# Substitutions in a nanobody against a bacterial iron-sulfur cluster assembly accessory protein

The nanobody covered a surface of the target, a bacterial iron-sulfur cluster assembly accessory protein, where a helix lay beside several strands. Hydrophobic side chains lined this patch, with charged residues around its rim. All structures, and the effects on binding inferred from them, were computed rather than measured.

Target sequence: MSNSATVEQPRNILNLTERAIGQVRSMWQDAPADRGRPLRVYVEQGGCSGMQYGLVFDEIRDGDVVQQHDDVQVVVDPVSAGYLAGSDVDFSDELMGGGFKINNPKARQSCGCGRSFEA

Starting nanobody: QVQLVESGGGLVQPGGSLRLSCAASRSLSYFSSVGWYRQAPGKERESVASHSYRGSTYYADSVKGRFTISRDNAKNTVYLQMNSLKPEDTAVYYCTTWQLLLNRKSWGQGTQVTVSS

Co-folded model of the target and the binder:
Amino acid sequence: MSNSATVEQPRNILNLTERAIGQVRSMWQDAPADRGRPLRVYVEQGGCSGMQYGLVFDEIRDGDVVQQHDDVQVVVDPVSAGYLAGSDVDFSDELMGGGFKINNPKARQSCGCGRSFEA
Amino acid sequence: QVQLVESGGGLVQPGGSLRLSCAASRSLSYFSSVGWYRQAPGKERESVASHSYRGSTYYADSVKGRFTISRDNAKNTVYLQMNSLKPEDTAVYYCTTWQLLLNRKSWGQGTQVTVSS
């Protein structure tokens, strides 16, 4: 449906698993000062494959895509949203290569650790 | 391997001030956040302040208005300015860094702060 020039919230661009959401809550327990703060997922130049993902607790900023996953807000800046749309975000406790796992369907090649990709 | 070296602790009278420093072995831009924890005798370690690289600062309610976290990216150093110190602030203070994507947290050795008459 066509709309006026007003800002609209698009459909979720990231699909976070229960493991990923659970890990955010765990991180809030380890850092109570960040409790309830939005999780920012972003992309920047760098890494072994030219682009890299990043995570930070942050405030909502103008132009962000804002997604609600139970008690966790996830925010993505407009530029990063273009790179990340359709990605799954999971979490792994594995001894080697554990952490957040981003499966990005737009990536042509990913680093084995999952932190970098070729767009 | 990230190394964090704290300094600036010591003995101070109530109402006094101290400035803690934490030198990191890597650029601060590598971390999702940097911060300070403290542990008083017989108590659990608690978060005091944090500074998100791409976000804002946070403070525990018990220190808000009295403590200020800051950073100098050129020196890879994080600071904690502690004003109006109280006996309840007596603790070992630890510099911490966190890379959220990798779920990796690093700790310094700690520096003692003692607030006593």

Residues were numbered sequentially along each chain, not by an antibody scheme. Each step was compared with the parent, the best design up to that point.

## Step 1: Glutamine at 58, aspartate at 101

The binder received glutamine in place of Tyr58, which rested on target Ala33, and aspartate in place of Leu101. That CDR3 leucine contacted target Tyr53, Ile102 and Arg115, and formed a backbone hydrogen bond with target Phe100. The pair was predicted to diminish binding sharply, and no reliable complex emerged. Placing a charge among largely hydrophobic neighbours may have been costly.

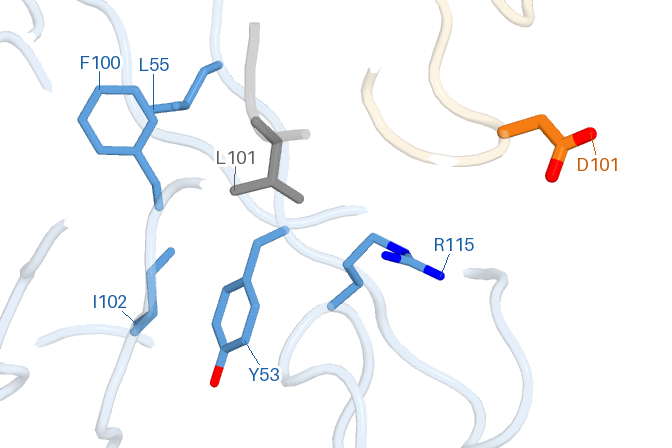
Aspartate in place of Leu101, overlaid on the parent's pose near target Tyr53, Ile102 and Arg115, with the old side chain gray, the new one orange and target residues blue. Dashes in these pictures mark polar contacts in a single prediction; some don't hold up in repeat predictions, and the text doesn't count them.

## Step 2: Phenylalanine at 30, tyrosine at 98

Phenylalanine went in place of binder Tyr30, which had no stable contact, and tyrosine in place of Trp98, which lay against target Met27 and Ala31. Predicted binding diminished greatly, and the binder's position became uncertain. Both substitutions kept an aromatic ring, and the contacts offered no clear explanation.

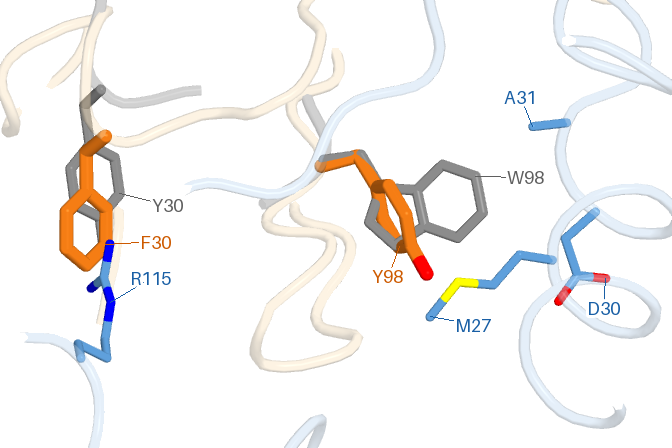
Tyrosine in place of Trp98 and phenylalanine in place of Tyr30, with target Met27, Ala31 and Arg115.

## Step 3: Threonine at 56, asparagine at 58

In CDR2, binder Ser56 hydrogen-bonded to target Arg37 and Glu59, while Tyr58 covered target Ala33. Threonine in place of Ser56 with asparagine in place of Tyr58 was predicted to diminish binding severely. The complex could not be modelled with confidence. Threonine kept a hydroxyl, but its methyl may have crowded the site, or asparagine may have covered the alanine poorly.

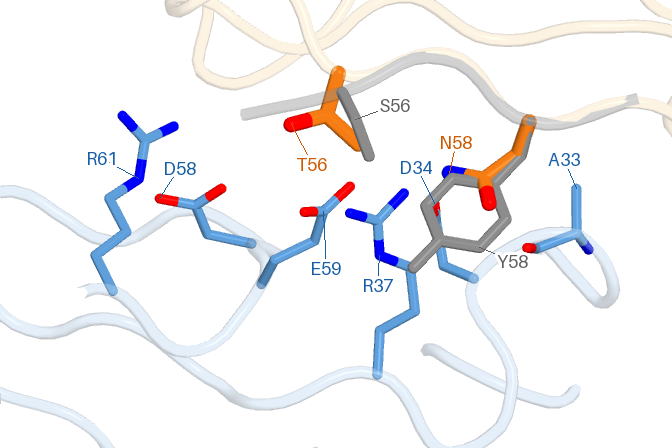
Asparagine in place of Tyr58 and threonine in place of Ser56, overlaid on the parent's pose near target Ala33, Arg37 and Glu59.

## Step 4: Lysine at 55, valine at 102

This step put lysine in place of binder Gly55, which grazed target Phe57, Asp58 and Arg61, and valine in place of Leu102, which leaned on target Arg115. Together they were predicted to diminish binding greatly, leaving no dependable binding mode. Lysine may have been too large for the glycine's niche, or valine too short to reach the arginine.

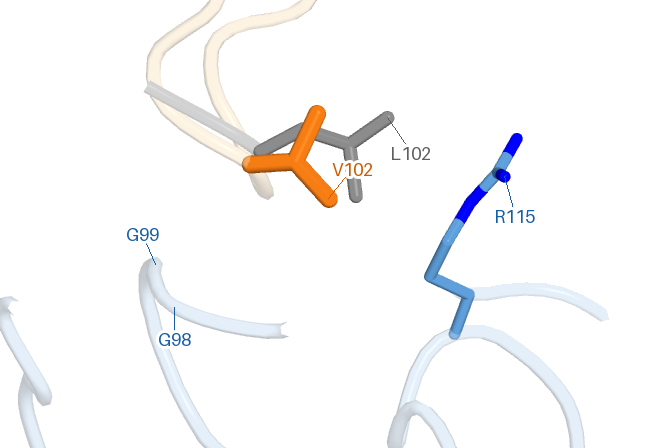
Valine in place of Leu102, with target Gly98, Gly99 and Arg115.

## Step 5: Serine at 54, glutamate at 103

Serine was tried in place of binder Arg54, which lay on target Tyr42 and hydrogen-bonded through its backbone to target Arg61. Glutamate went in place of Asn103, which hydrogen-bonded to target Gln23 and touched target Met27 and Phe91. The substitutions were predicted to diminish binding steeply, and the docking was unresolved. Serine probably could not cover the tyrosine, and glutamate would have brought charge into nonpolar surroundings.

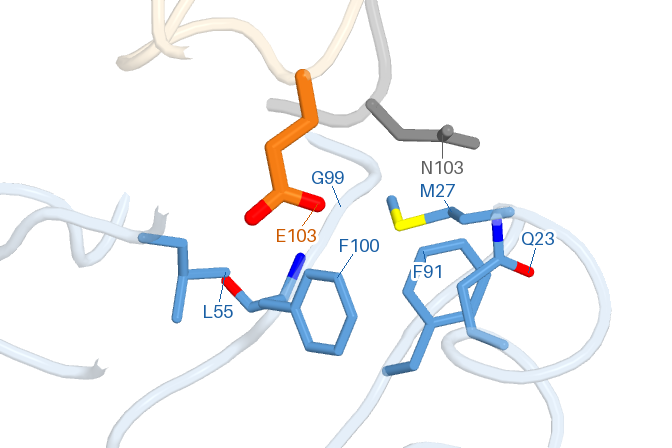
Glutamate in place of Asn103, overlaid on the parent's pose near target Gln23, Met27 and Phe91.

## Step 6: Leucine at 32, valine at 98

The binder took leucine in place of Ser32, which hydrogen-bonded to the backbone of target Leu55 and touched target Val56, and valine in place of Trp98, the neighbour of target Met27 and Ala31. Predicted binding diminished drastically, with no trustworthy pose. Leucine lacked the hydroxyl for that hydrogen bond, a plausible contributor.

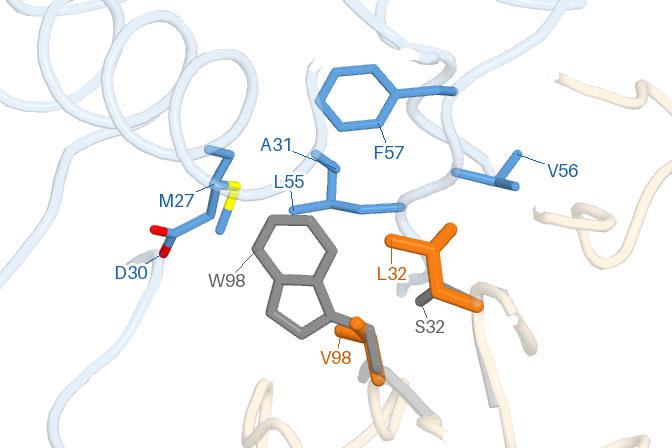
Leucine in place of Ser32 and valine in place of Trp98, overlaid on the parent's pose near target Met27, Ala31, Leu55 and Val56.

## Step 7: Threonine at 32, serine at 55

Threonine went in place of binder Ser32, the partner of target Leu55 and Val56, and serine in place of Gly55, which skimmed the target around Phe57. This combination was predicted to diminish binding. Ser55 hydrogen-bonded to the backbone of target Phe57 and touched target Asp58. However, Thr32 lost the bond to target Leu55, and binder Leu102 left target Arg115. These losses apparently outweighed the gains.

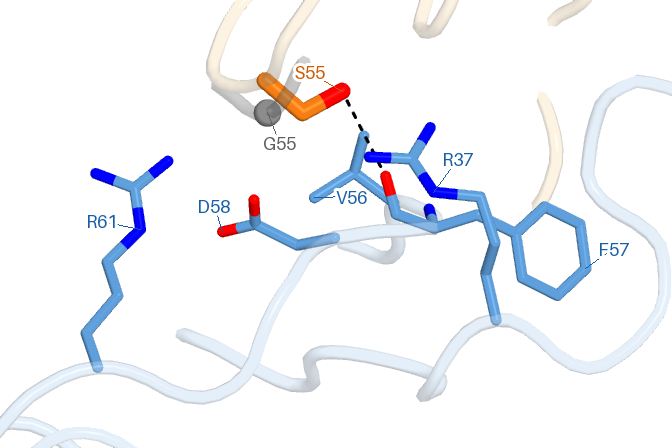
Serine in place of Gly55, with target Phe57, Asp58 and Arg61.

## Step 8: Alanine at 50, phenylalanine at 58

Binder Ser50 only brushed target Ala33, on which binder Tyr58 rested. Alanine in place of Ser50 and phenylalanine in place of Tyr58 were predicted to diminish binding heavily. No convincing complex formed. Each substitution merely removed a hydroxyl, and the contacts did not explain the loss.

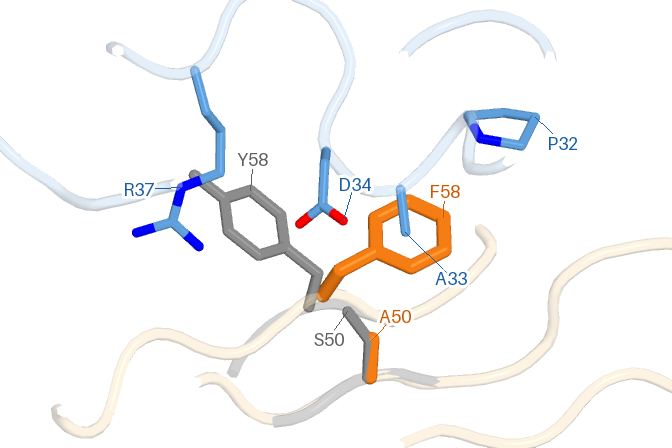
Phenylalanine in place of Tyr58 and alanine in place of Ser50, overlaid on the parent's pose near target Pro32, Ala33 and Asp34.

## Step 9: Arginine at 98, threonine at 100

CDR3 received arginine in place of Trp98, which contacted target Met27 and Ala31, and threonine in place of Leu100, which contacted target Met27, Leu55, Val56 and Phe57. The pair was predicted to boost binding and became the parent. Arg98 formed a salt bridge with target Asp34, while Thr100 retained target Met27 and Leu55. Binder Ser56 exchanged its bond to target Arg37 for one to Asp58. A long cationic side chain may have suited the acidic rim, although neither substitution was tested alone.

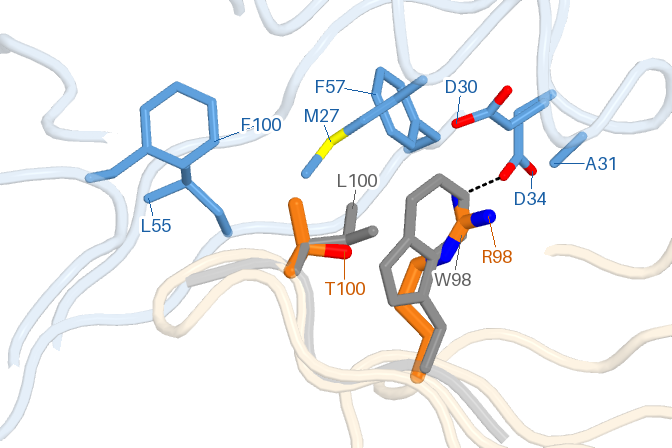
Threonine in place of Leu100 and arginine in place of Trp98, with target Met27, Asp34 and Leu55.

## Step 10: Aspartate at 57, valine at 58

Aspartate was placed instead of binder Thr57, whose backbone hydrogen-bonded to target Arg37, with valine in place of Tyr58, the cover for target Ala33. Predicted binding diminished. Val58 touched target Ala33 and Arg37, but Asp57 held no lasting contact despite the nearby positive charge. Binder Ser52 and Ser56 gained hydrogen bonds, while Arg98 traded its salt bridge for contact with target Met27. Losing that bridge and the backbone bond may have tipped the balance.

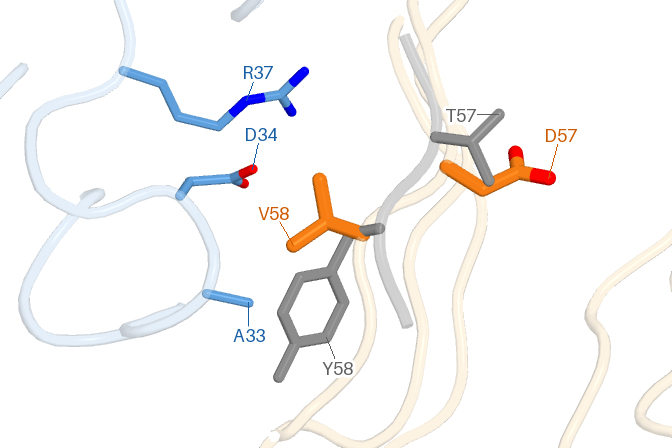
Valine in place of Tyr58 and aspartate in place of Thr57, with target Ala33, Asp34 and Arg37.

## Step 11: Tryptophan at 57, valine at 100

This step put tryptophan in place of binder Thr57, backbone-bonded to target Arg37, and valine in place of Thr100, which touched target Met27 and Leu55. The substitutions were predicted to boost binding, and both were carried forward. Trp57 kept the backbone bond, Val100 additionally reached target Phe57 and Phe100, and binder Ser52 bonded to the backbone of target Phe57. Exchanging threonine's hydroxyl for a methyl probably suited this hydrophobic pocket, though tryptophan may also have contributed.

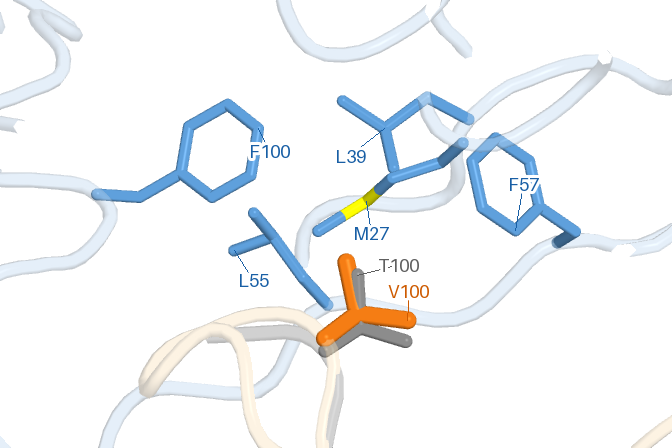
Valine in place of Thr100, with target Met27, Leu55, Phe57 and Phe100.

## Step 12: Threonine at 33, aspartate at 99

Threonine went in place of binder Ser33, which had no consistent contact, and aspartate in place of Gln99, which grazed target Arg115. The variant was predicted to diminish binding. Asp99 formed a salt bridge with that arginine, Thr33 brushed target Val56, and binder Phe31 gained packing around target Tyr42. Binder Ser32, however, lost its bond to target Leu55, which may have mattered more.

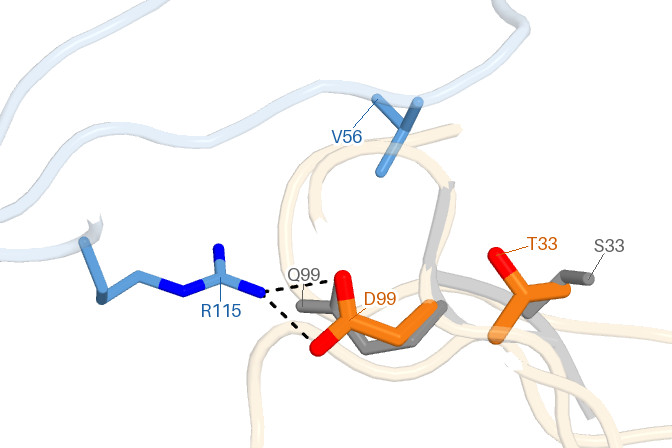
Aspartate in place of Gln99 and threonine in place of Ser33, with target Val56 and Arg115.

## Step 13: Methionine at 30, phenylalanine at 53

Binder Tyr30 lightly touched target Arg115, while binder Tyr53 lay against target Tyr42 and Glu44 and hydrogen-bonded to the glutamate. Methionine in place of Tyr30 with phenylalanine in place of Tyr53 was predicted to diminish binding. Met30 found no stable partner, and Phe53 only skimmed target Val56. The missing hydroxyl had probably held the ring beside the glutamate.

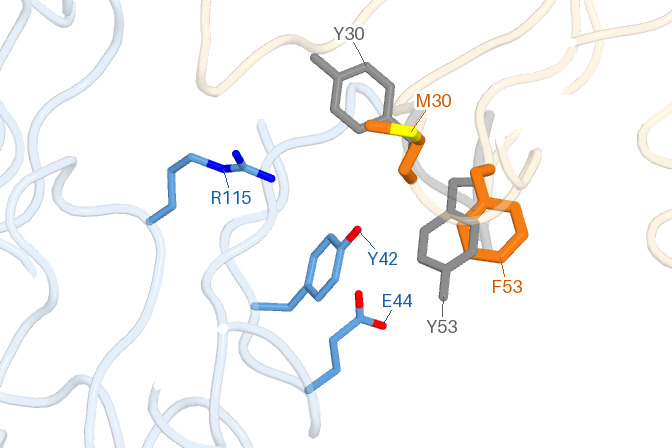
Phenylalanine in place of Tyr53 and methionine in place of Tyr30, with target Tyr42, Glu44 and Arg115.

## Step 14: Threonine at 33, tryptophan at 98

Threonine in place of the non-contacting binder Ser33 was paired with tryptophan in place of Arg98, which in this parent only grazed target Met27 and Asp30. Predicted binding diminished sharply. Trp98 packed against target Met27, Ala31 and Phe57, and binder Arg54 gained a salt bridge to target Asp77. Binder Ser32 and Trp57 lost their hydrogen bonds, suggesting that the added bulk shifted the interface.

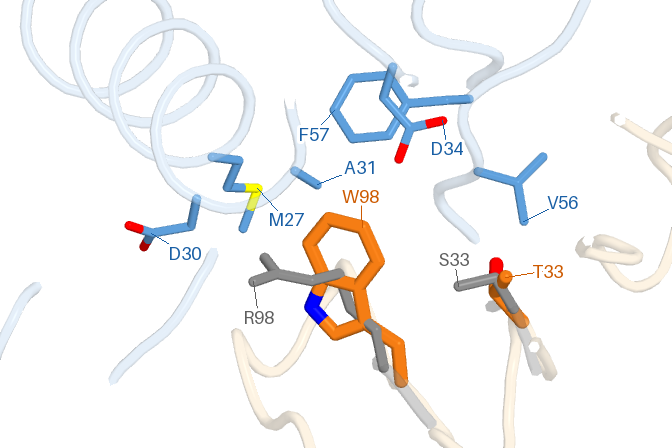
Tryptophan in place of Arg98 and threonine in place of Ser33, with target Met27, Ala31, Val56 and Phe57.

## Step 15: Tryptophan at 98, aspartate at 99

The binder received tryptophan in place of Arg98 and aspartate in place of Gln99, removing light contacts with target Met27, Asp30 and Arg115. These were predicted to diminish binding greatly. Asp99 again paired with target Arg115, but Trp98 merely brushed target Asp34, and binder Asn103 lost its bond to target Gln23. Thr33 and Asp99 together had cost less than either did with tryptophan, which pointed to Trp98 as a liability.

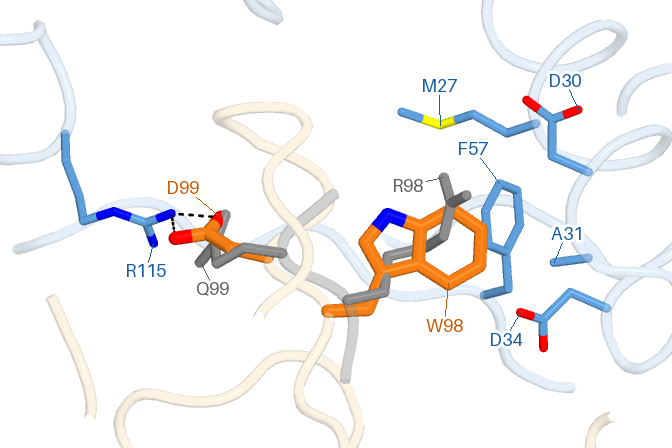
Tryptophan in place of Arg98 and aspartate in place of Gln99, with target Met27, Asp34 and Arg115.

## Step 16: Asparagine at 53, lysine at 98

Asparagine went in place of binder Tyr53, the partner of target Tyr42 and Glu44, and lysine in place of Arg98, beside target Met27 and Asp30. The pair was predicted to diminish binding severely, and the binder could not be placed reliably. Lysine preserved the charge, whereas asparagine lacked tyrosine's ring and reach, making it the likelier cause.

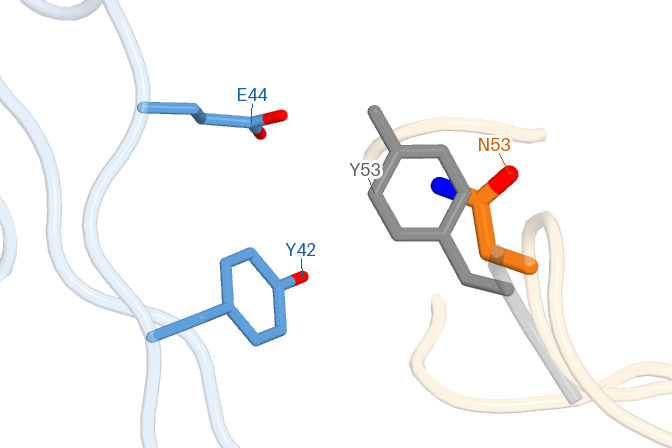
Asparagine in place of Tyr53, overlaid on the parent's pose near target Tyr42 and Glu44.

## Step 17: Methionine at 101 and 103

Methionine was put in place of both binder Leu101, which contacted target Leu55, Phe100 and Arg115, and Asn103, which bonded to target Gln23 beside Met27 and Phe91. Predicted binding diminished steeply. Met101 kept its backbone bond and added target Tyr53 and Ile102, while Met103 lost the Gln23 bond and reached target Leu55, Phe57 and Phe100. Binder Val100 lost target Met27 and Leu55, suggesting competition for the pocket. The bond to target Arg37 passed from binder Trp57 to Ser56.

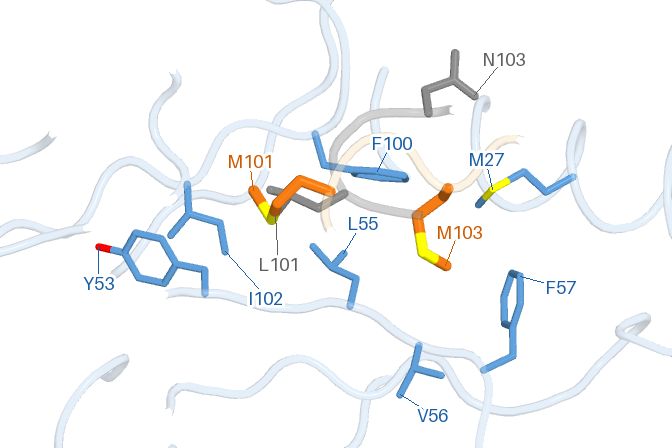
Methionine in place of Leu101 and Asn103, with target Met27, Tyr53, Leu55, Phe57 and Phe100.

## The resulting design

The best design came from step 11 and differed from the start by Trp57, Arg98 and Val100. It had a confidently modelled interface and was predicted to bind better than the starting nanobody.

Final nanobody: QVQLVESGGGLVQPGGSLRLSCAASRSLSYFSSVGWYRQAPGKERESVASHSYRGSWYYADSVKGRFTISRDNAKNTVYLQMNSLKPEDTAVYYCTTRQVLLNRKSWGQGTQVTVSS

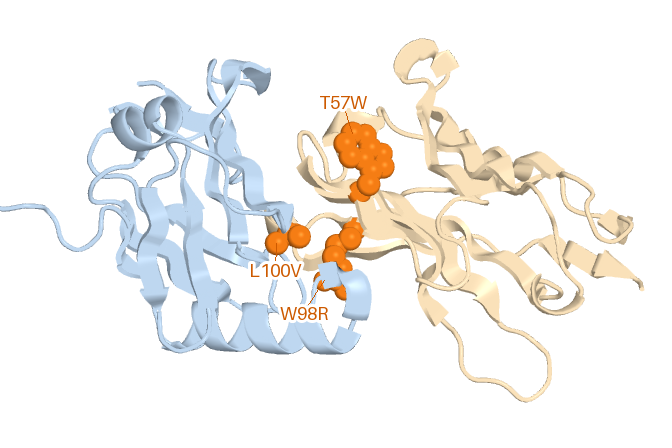
The whole final complex, with the target pale blue, the binder pale orange and side chains that differ from the start as orange spheres.

## What the predictions favored

Because substitutions came in pairs, these preferences were inferences. In CDR3, the predictions favored compact, nonpolar Val100 in the pocket of target Met27, Leu55, Phe57 and Phe100. Beside it, they favored leucines at 101 and 102 against target Arg115, and small, neutral Asn103 bonded to target Gln23. Arginine suited binder position 98, although its salt bridge did not persist, while binder Lys105 paired with target Asp30.

In CDR1 and CDR2, they favored serines at 32, 52 and 56 for hydrogen bonds to target Leu55, Phe57 and Asp58. Binder Tyr53 and Arg54 covered target Tyr42 and engaged Glu44, Trp57 kept a backbone bond to target Arg37, and Tyr58 rested on target Ala33.

The predictions disfavored acidic residues or methionines at binder positions 101 and 103, enlarging Ser32 or Gly55, replacing Tyr53 or Tyr58, and restoring Trp98. Added packing or salt bridges repeatedly failed to compensate when existing hydrogen bonds were lost.